User: The target is ferrous iron transport protein A from Anaerolineae.

Target sequence: MTSKTIAQNGPSLGSVRSGESVQIRRMAGGHQFLSRLASLGFTPGVQLKVLQNYGHGPIIVRLRDTRVALGRGEAEKILVEKVTEA

Starting minibinder: DNDFKFTIRLRVIDKDNKVYEIEIEKRIKDIDDDDDDDIIKLINKILKIIKDIIKKIKKLLGGKIKKVSVVAEAQDGNFVIFFDDPDFILKLLQ

The predicted pose of the binder on its target:
């Protein structure tokens, strides 16, 4: 209840609907997890388009020319904001 | 002849901290890698393959798995599947 909720300053990737674009605000997690995300191109300011989010199961996003499937646990650790300027 | 190659790499750590690394190379025909819908369908098929592999590993190790990490990557960088948290995979196996 109190662990990661203090870092919440907006929605996570897990709440973004299919077809919507967001940009990464920040990511929470351990060093190994964050290092892997960075190697895939997940860094603050990067734009993602959610290709598939059914509210359950994996979330599939587009990051530049790559499509990335993440579990919901991983997606909840990625804080995002809506893209208002394309 | 649009041969689309990808690898599935699993890293399994058992209760004795022994590390097993499994790499599988697969090839699938008739994928339009510019079509997001085709890539989504492929990703979902690969997730089913990953689930089946993890079931087999769990049986072989007598259920004594401490952690499973999964990366599946297209040869040309068209997709990545990344699970570092086993909760999702375990839910699929239940």
């Amino acid at each position: 209840m109190t662990s990661k909720t203090i870092a919440q300053n907006g929605p996570s990737l897990g709440s973004v609907r299919s077809g919507e674009s967001v940009q990464i605000r920040r990511m929470a997690g351990g060093h190994q997890f964050l290092s892997r995300l960075a190697s895939l191109g997940f860094t603050p300011g990067v734009q993602l388009k959610v290709l598939q989010n059914y509210g359950h199961g994996p979330i599939i996003v587009r990051l530049r020319d790559t499509r990335v499937a993440l579990g919901r646990g991983e997606a909840e650790k990625i804080l995002v904001e809506k893209v208002t300027e394309a | 002849d649009n041969d689309f190659k990808f690898t599935i790499r699993l890293r399994v750590i058992d209760k004795d901290n022994k590390v097993y690394e499994i790499e599988i190379e697969k090839r699938i025909k008739d994928i339009d890698d510019d079509d997001d819908d085709d890539i989504i369908k492929l990703i979902n098929k690969i997730l089913k393959i990953i689930k089946d592999i993890i079931k087999k590993i769990k049986k072989l190790l007598g259920g004594k798995i401490k952690k499973v990490s999964v990366v599946a990557e297209a040869q040309d960088g068209n997709f990545v599947i990344f699970f570092d948290d086993p909760d999702f995979i375990l839910k699929l196996l239940q």

Expert: The structures and binding outcomes here are all computed predictions, not measurements.

User: What does V to A at position 80 do?

Expert: Predicted affinity is essentially unchanged, so V80 stays. This residue in binder strand 4 forms backbone hydrogen bonds with target R67 and A69, while its side chain rests against target L40. Alanine gives up that side-chain contact but keeps the bonds, which suggests the backbone pairing matters more here.

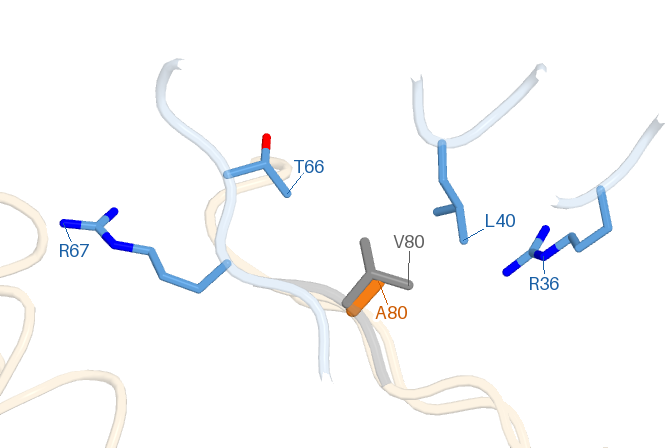
V to A at position 80 near target R36, L40, T66 and R67, with the old side chain gray, the new one orange and target residues blue. These views use one predicted model apiece and draw its polar contacts as dashes; the description keeps to bonds found in a majority of the models.

User: What about D to S at position 34, I to R at 43, E to A at 73 and F to Y at 88?

Expert: Predicted affinity decreases sharply, and the mutant is dropped. Beforehand, binder D34 grazes target R67, I43 lies against target I60, E73 forms a salt bridge with target R36, and F88 covers target G57 and P58. The mutant cannot be placed reliably, so its contacts are unknown. Arginine in a nonpolar contact is a plausible cause, but it is not tested alone.

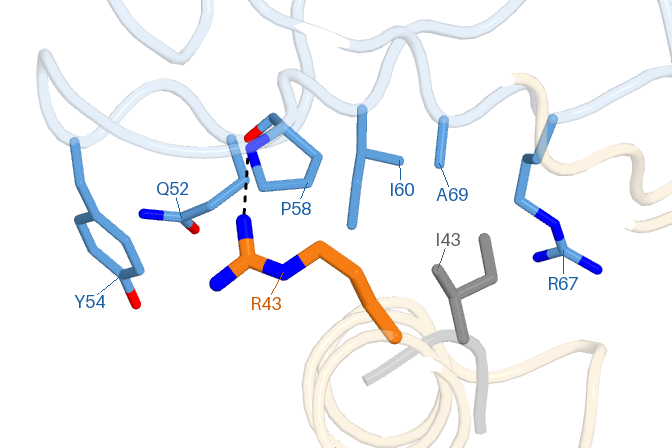
I to R at position 43, with target P58, I60, R67 and A69.

User: And D to G at position 84?

Expert: This is expected to hurt, so D84 stays. In the loop after strand 4, it makes a backbone hydrogen bond to target E74, which glycine only brushes. Glycine's flexibility may loosen the loop.

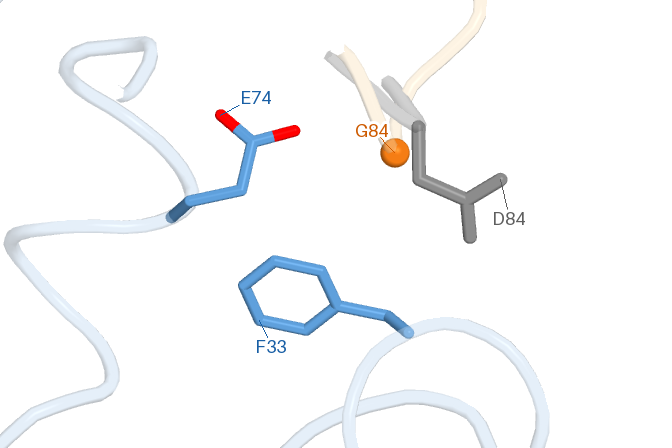
D to G at position 84, with target F33 and E74.

User: How about N to G at position 78, I to V at 81, F to D at 83 and F to Y at 88?

Expert: The set is expected to hurt badly and is not kept. The binder shifts, with D83 forming a salt bridge to target R36 in place of F83's contacts with target P58, L70 and G71. Binder positions 78 and 80 lose their backbone pairing with target R67, V81 only skims target A69, and Y88 leaves target G57 and P58. The new charge pair apparently cannot make up for a disrupted strand.

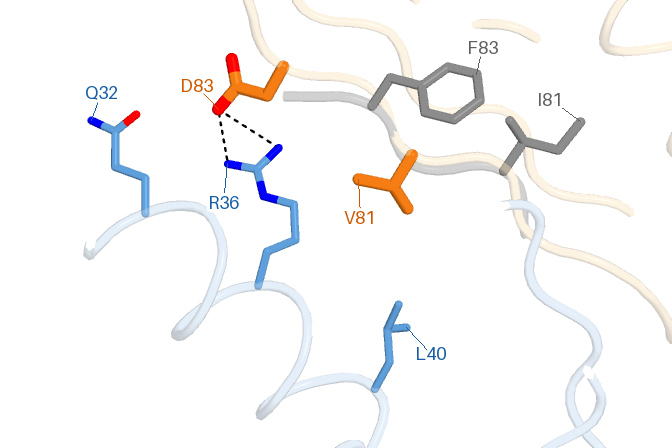
F to D at position 83 and I to V at 81, with the old binder overlaid on the new pose beside target Q32, R36 and L40.

User: What happens with D to E at position 35, I to L at 39 and 43, and F to M at 88?

Expert: There is a large decrease in predicted affinity, so none is retained. The helix 1 leucines still meet target R67 and I60. However, M88 in helix 2 touches target G71 instead of G57 and P58, while binder D33 loses its backbone hydrogen bond to target R67 and position 35 loses a faint contact there. A flat ring may suit the glycine and proline surface better, though the causes cannot be separated.

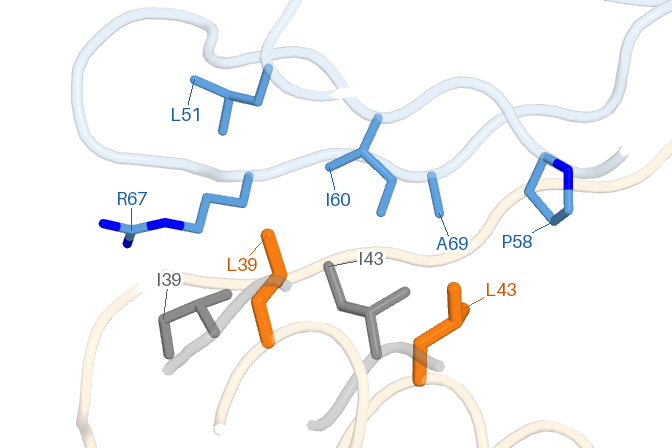
I to L at positions 43 and 39, with target L51, P58, I60 and R67.

User: What does L to I at position 47 do?

Expert: Predicted affinity increases, and this becomes the working design. Both side chains reach from helix 1 to target P58. Elsewhere, binder N78 gains a hydrogen bond to target R67, and F88 reaches target R72. Isoleucine branches closer to the backbone, which may subtly adjust how the binder sits.

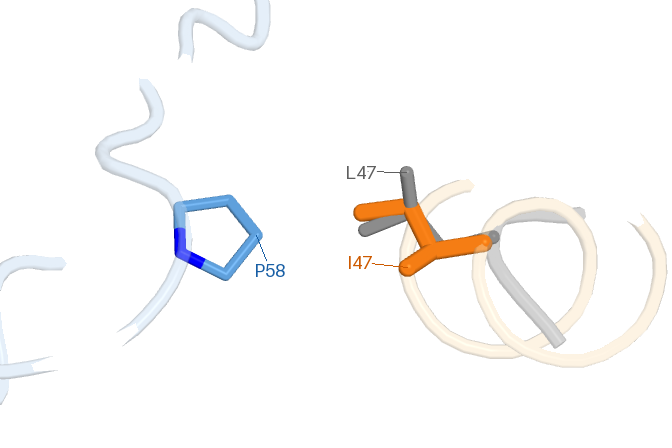
L to I at position 47, with target P58.

User: What about D to H at position 33, I to E at 81, and F to A at 82 and 88?

Expert: Predicted affinity decreases greatly, leaving the working design as it is. Binder F82 normally nestles among target F33, R36, L37 and L70, while F88 spans target G57, P58, G71 and R72. Neither alanine holds a lasting contact. H33 loses the backbone bond to target R67, and E81 only grazes target A69. Removing the large rings probably costs much of the buried nonpolar surface, although the other substitutions may contribute.

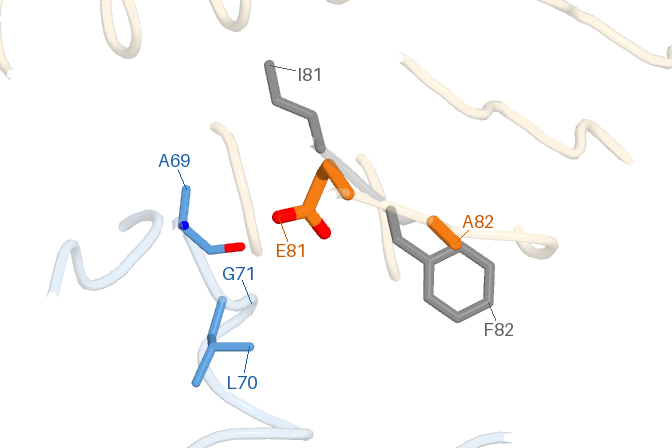
F to A at position 82 and I to E at 81, with the old binder overlaid on the new pose beside target A69, L70 and G71.

User: And D to H at position 35, I to Q at 39, and I to V at 40 and 81?

Expert: Together they are expected to hurt considerably and are discarded. Binder Q39 and V81 keep contact with target R67 and A69, respectively, and V40 adds target Q52. But H35 has no stable contact, and hydrogen bonds disappear from binder D33 and N78 to target R67 and from G77 to target T66. The damage may lie in that polar network.

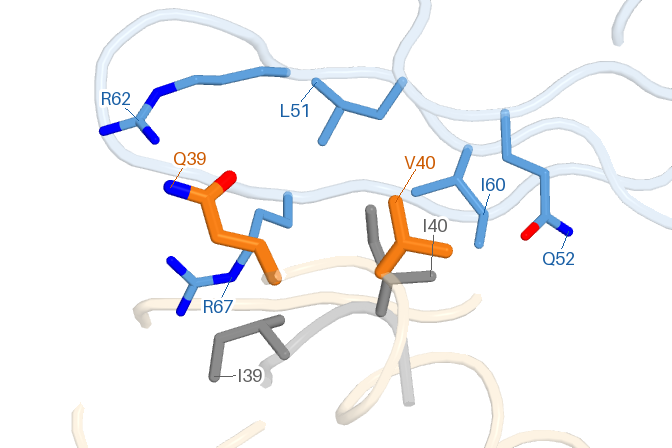
I to V at position 40 and I to Q at 39, with target L51, Q52, I60, R62 and R67.

User: How about I to M at position 39, I to V at 40, V to F at 71 and V to K at 80?

Expert: This combination is expected to help, and all of it enters the working design. M39 keeps contact with target R67, and V40 adds target Q52 to L51 and I60. In strand 3, F71 reaches target L40, where valine only brushes target R36. K80 preserves the strand pairing and lies along target L40 and V68, presumably using its long hydrocarbon stem. Binder N78 and F79 gain backbone bonds to target T66, though N78 loses a hydrogen bond to target R67. Fuller coverage of target L40 may explain the gain, but no substitution earns the credit alone.

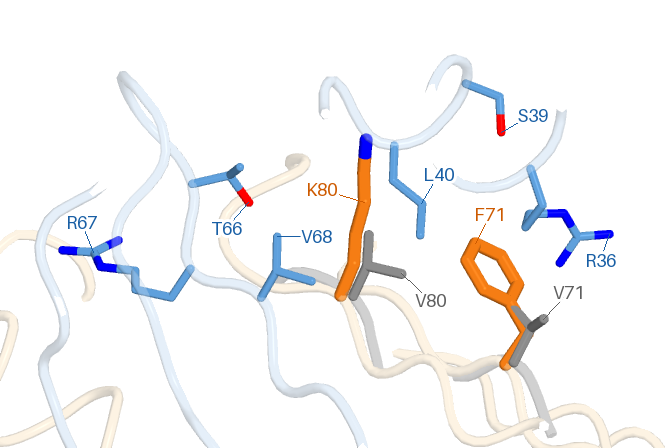
V to K at position 80 and V to F at 71, with target R36, L40, T66, R67 and V68.

User: What follows from D to N at position 36, V to L at 40, F to I at 71 and F to V at 82?

Expert: A steep decrease in predicted affinity rules this mutant out. Neutral N36 in helix 1 replaces salt bridges to target R62 and R67 with a hydrogen bond to R67. The smaller V82 keeps its backbone pairing but no longer reaches target F33, L37 or L70. The binder's new leucine loses target Q52, and I71 trades target L40 for R36. Lost charge pairing and a poorly filled pocket probably both matter.

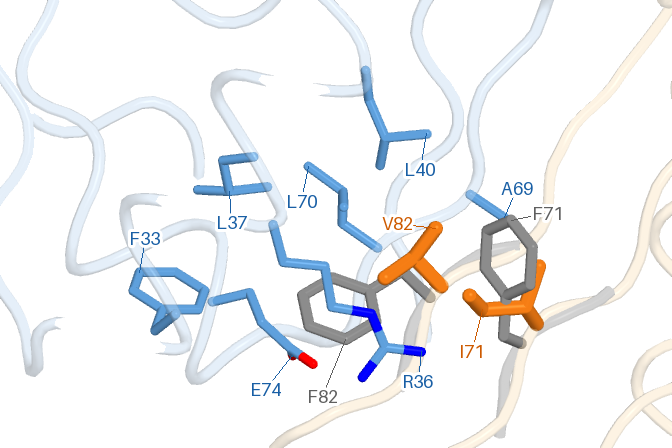
F to V at position 82 and F to I at 71, with target F33, R36, L37, L40 and L70.

User: What about D to E at position 84?

Expert: Predicted affinity holds about level, and D84 remains. The longer glutamate keeps the backbone bond to target E74, avoids aspartate's close approach to that like charge, and adds a salt bridge to target R36. These contacts look favorable and do not explain the lack of gain.

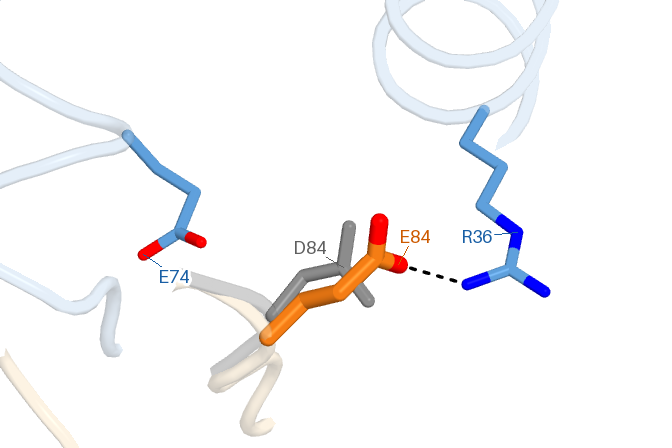
D to E at position 84, with target R36 and E74.

User: And V to Q at position 40?

Expert: This is expected to hurt severely, so V40 stays. Glutamine hydrogen-bonds to target Q52 but abandons target L51 and I60. Binder N44 loses its own bond to Q52, and D36 loses its contact with target L51 and its salt bridge to R62. This patch seems to need a nonpolar side chain, which may also hold neighboring helix residues in place.

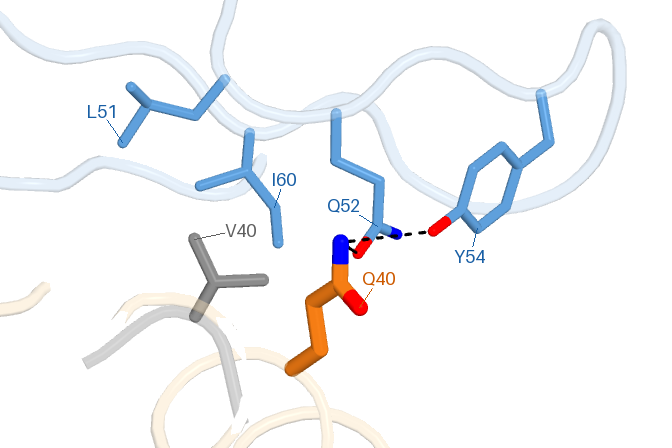
V to Q at position 40, with target L51, Q52, Y54 and I60.

User: How about K to N at position 18, V to I at 68, G to A at 77 and F to L at 82?

Expert: Predicted affinity decreases, and the mutant is set aside. Binder positions 18 and 68 make no lasting target contact either way. A77 loses a backbone bond to target T66. L82 retains target R36, L40 and L70 and adds backbone pairing with G71, but misses F33, L37 and E74. Leucine may fill the pocket only partly, though the loop substitution could also contribute.

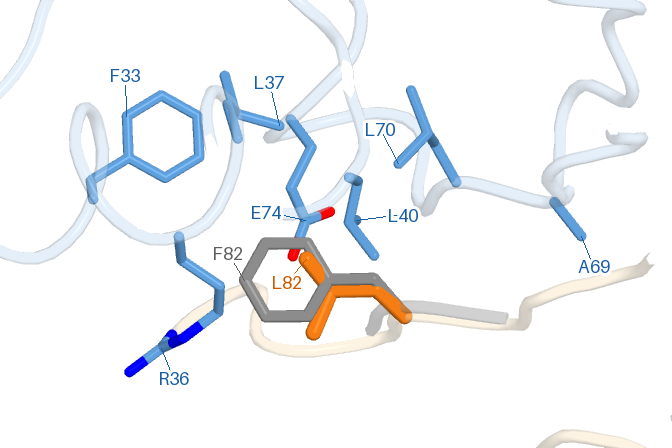
F to L at position 82, with target F33, R36, L37, L40 and L70.

User: What happens with M to L at position 39, F to Q at 71, I to L at 81 and D to G at 84?

Expert: These are expected to hurt a great deal and are not adopted. The leucines preserve contact with target R67 and A69, and G84 here keeps the backbone bond to target E74. Polar Q71, however, leaves target L40, and backbone bonds vanish from binder D33 to target R67 and from N78 and F79 to target T66. Several losses may be adding up.

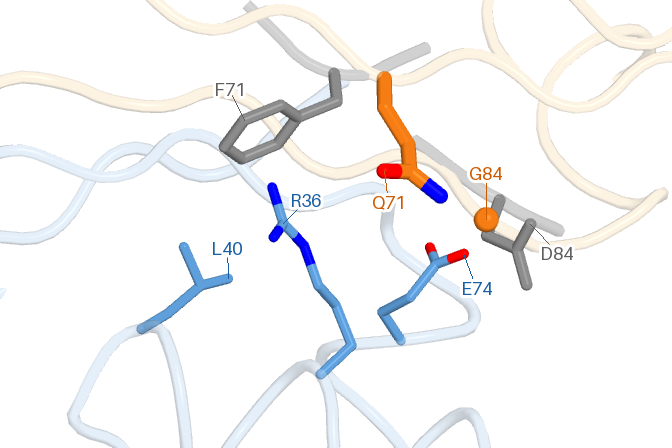
D to G at position 84 and F to Q at 71, with target R36, L40 and E74.

User: What about R to K at position 27, D to N at 35, P to L at 86 and L to V at 93?

Expert: Predicted affinity increases, making this the working design. Binder position 35 still only grazes target R67, and the others have no stable target contact before or after. Binder L92 gains contact with target P58, while F83 loses target A69. The substitutions at 86 and 93 might reposition helix 2, but direct contacts do not explain the result.

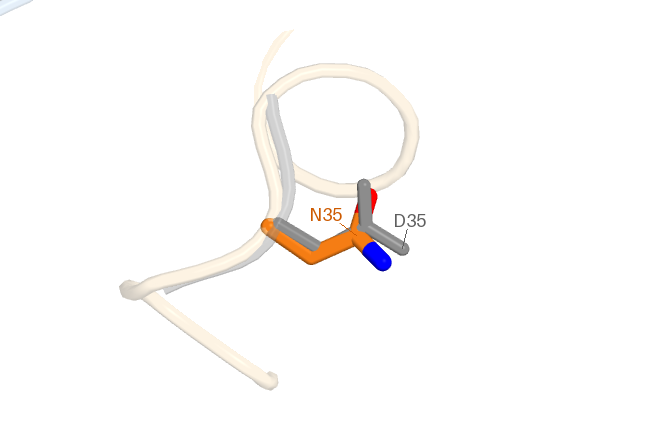
D to N at position 35, with no target residue close enough to show.

User: And D to E at position 34, D to P at 36, I to L at 81 and D to E at 85?

Expert: Predicted affinity decreases markedly, so none carries forward. P36 loses target L51 and the salt bridges to R62 and R67. Binder V40 also leaves target L51 and I60, and N44 loses its bond to target Q52, suggesting that helix 1 sits differently. E34 and L81 keep similar contacts, while E85 brings its negative charge near target E74, possibly adding repulsion.

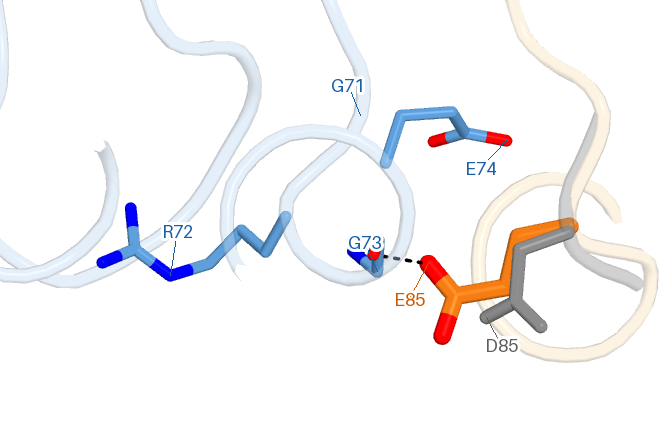
D to E at position 85, with target G71, R72, G73 and E74.

User: What does F to Y at position 71 do?

Expert: It is expected to make little difference, so F71 stays. Either ring rests against target L40, and the added hydroxyl appears to offer nothing further.

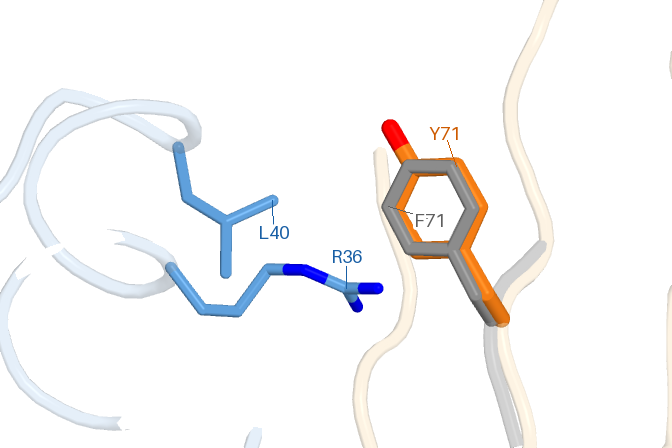
F to Y at position 71, with target R36 and L40.

User: Which design is best overall?

Expert: The current working design, with a confidently modelled interface and a large increase in predicted affinity over the start. It carries K27, N35, M39, V40, I47, F71, K80, L86 and V93.

Final sequence: DNDFKFTIRLRVIDKDNKVYEIEIEKKIKDIDDDNDDDMVKLINKIIKIIKDIIKKIKKLLGGKIKKVSVFAEAQDGNFKIFFDDLDFILKLVQ

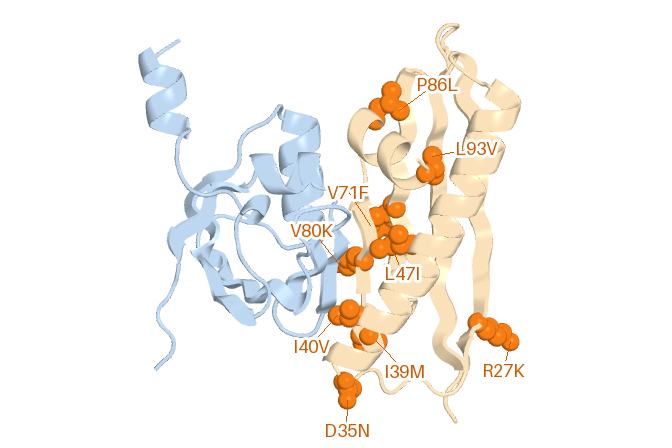
The final complex, with the target pale blue, the binder pale orange and side chains that differ from the start as orange spheres.

User: What does this target want from a binder?

Expert: The predictions favor a binder segment at positions 78 to 82 that pairs its backbone with target R67 and A69, flanked by nonpolar contacts. Aromatic rings suit position 82 in the pocket of target F33, R36, L37, L40 and L70, positions 83 and 88 near target P58 and G71, and position 71 against target L40. Lysine also fits beside that leucine at binder position 80.

On helix 1, they favor aspartate at 36 for target R62 and R67, nonpolar residues at 39, 40 and 43 over target R67, L51 and I60, and isoleucine at 47 against target P58.

Single substitutions argue against glutamine at binder position 40 and glycine at 84. Combined ones argue, less directly, against shrinking the phenylalanines, removing the charge at 36, or putting charges at 43, 81 or 83. A new hydrogen bond or salt bridge is not expected to help when it costs nonpolar contact or backbone pairing.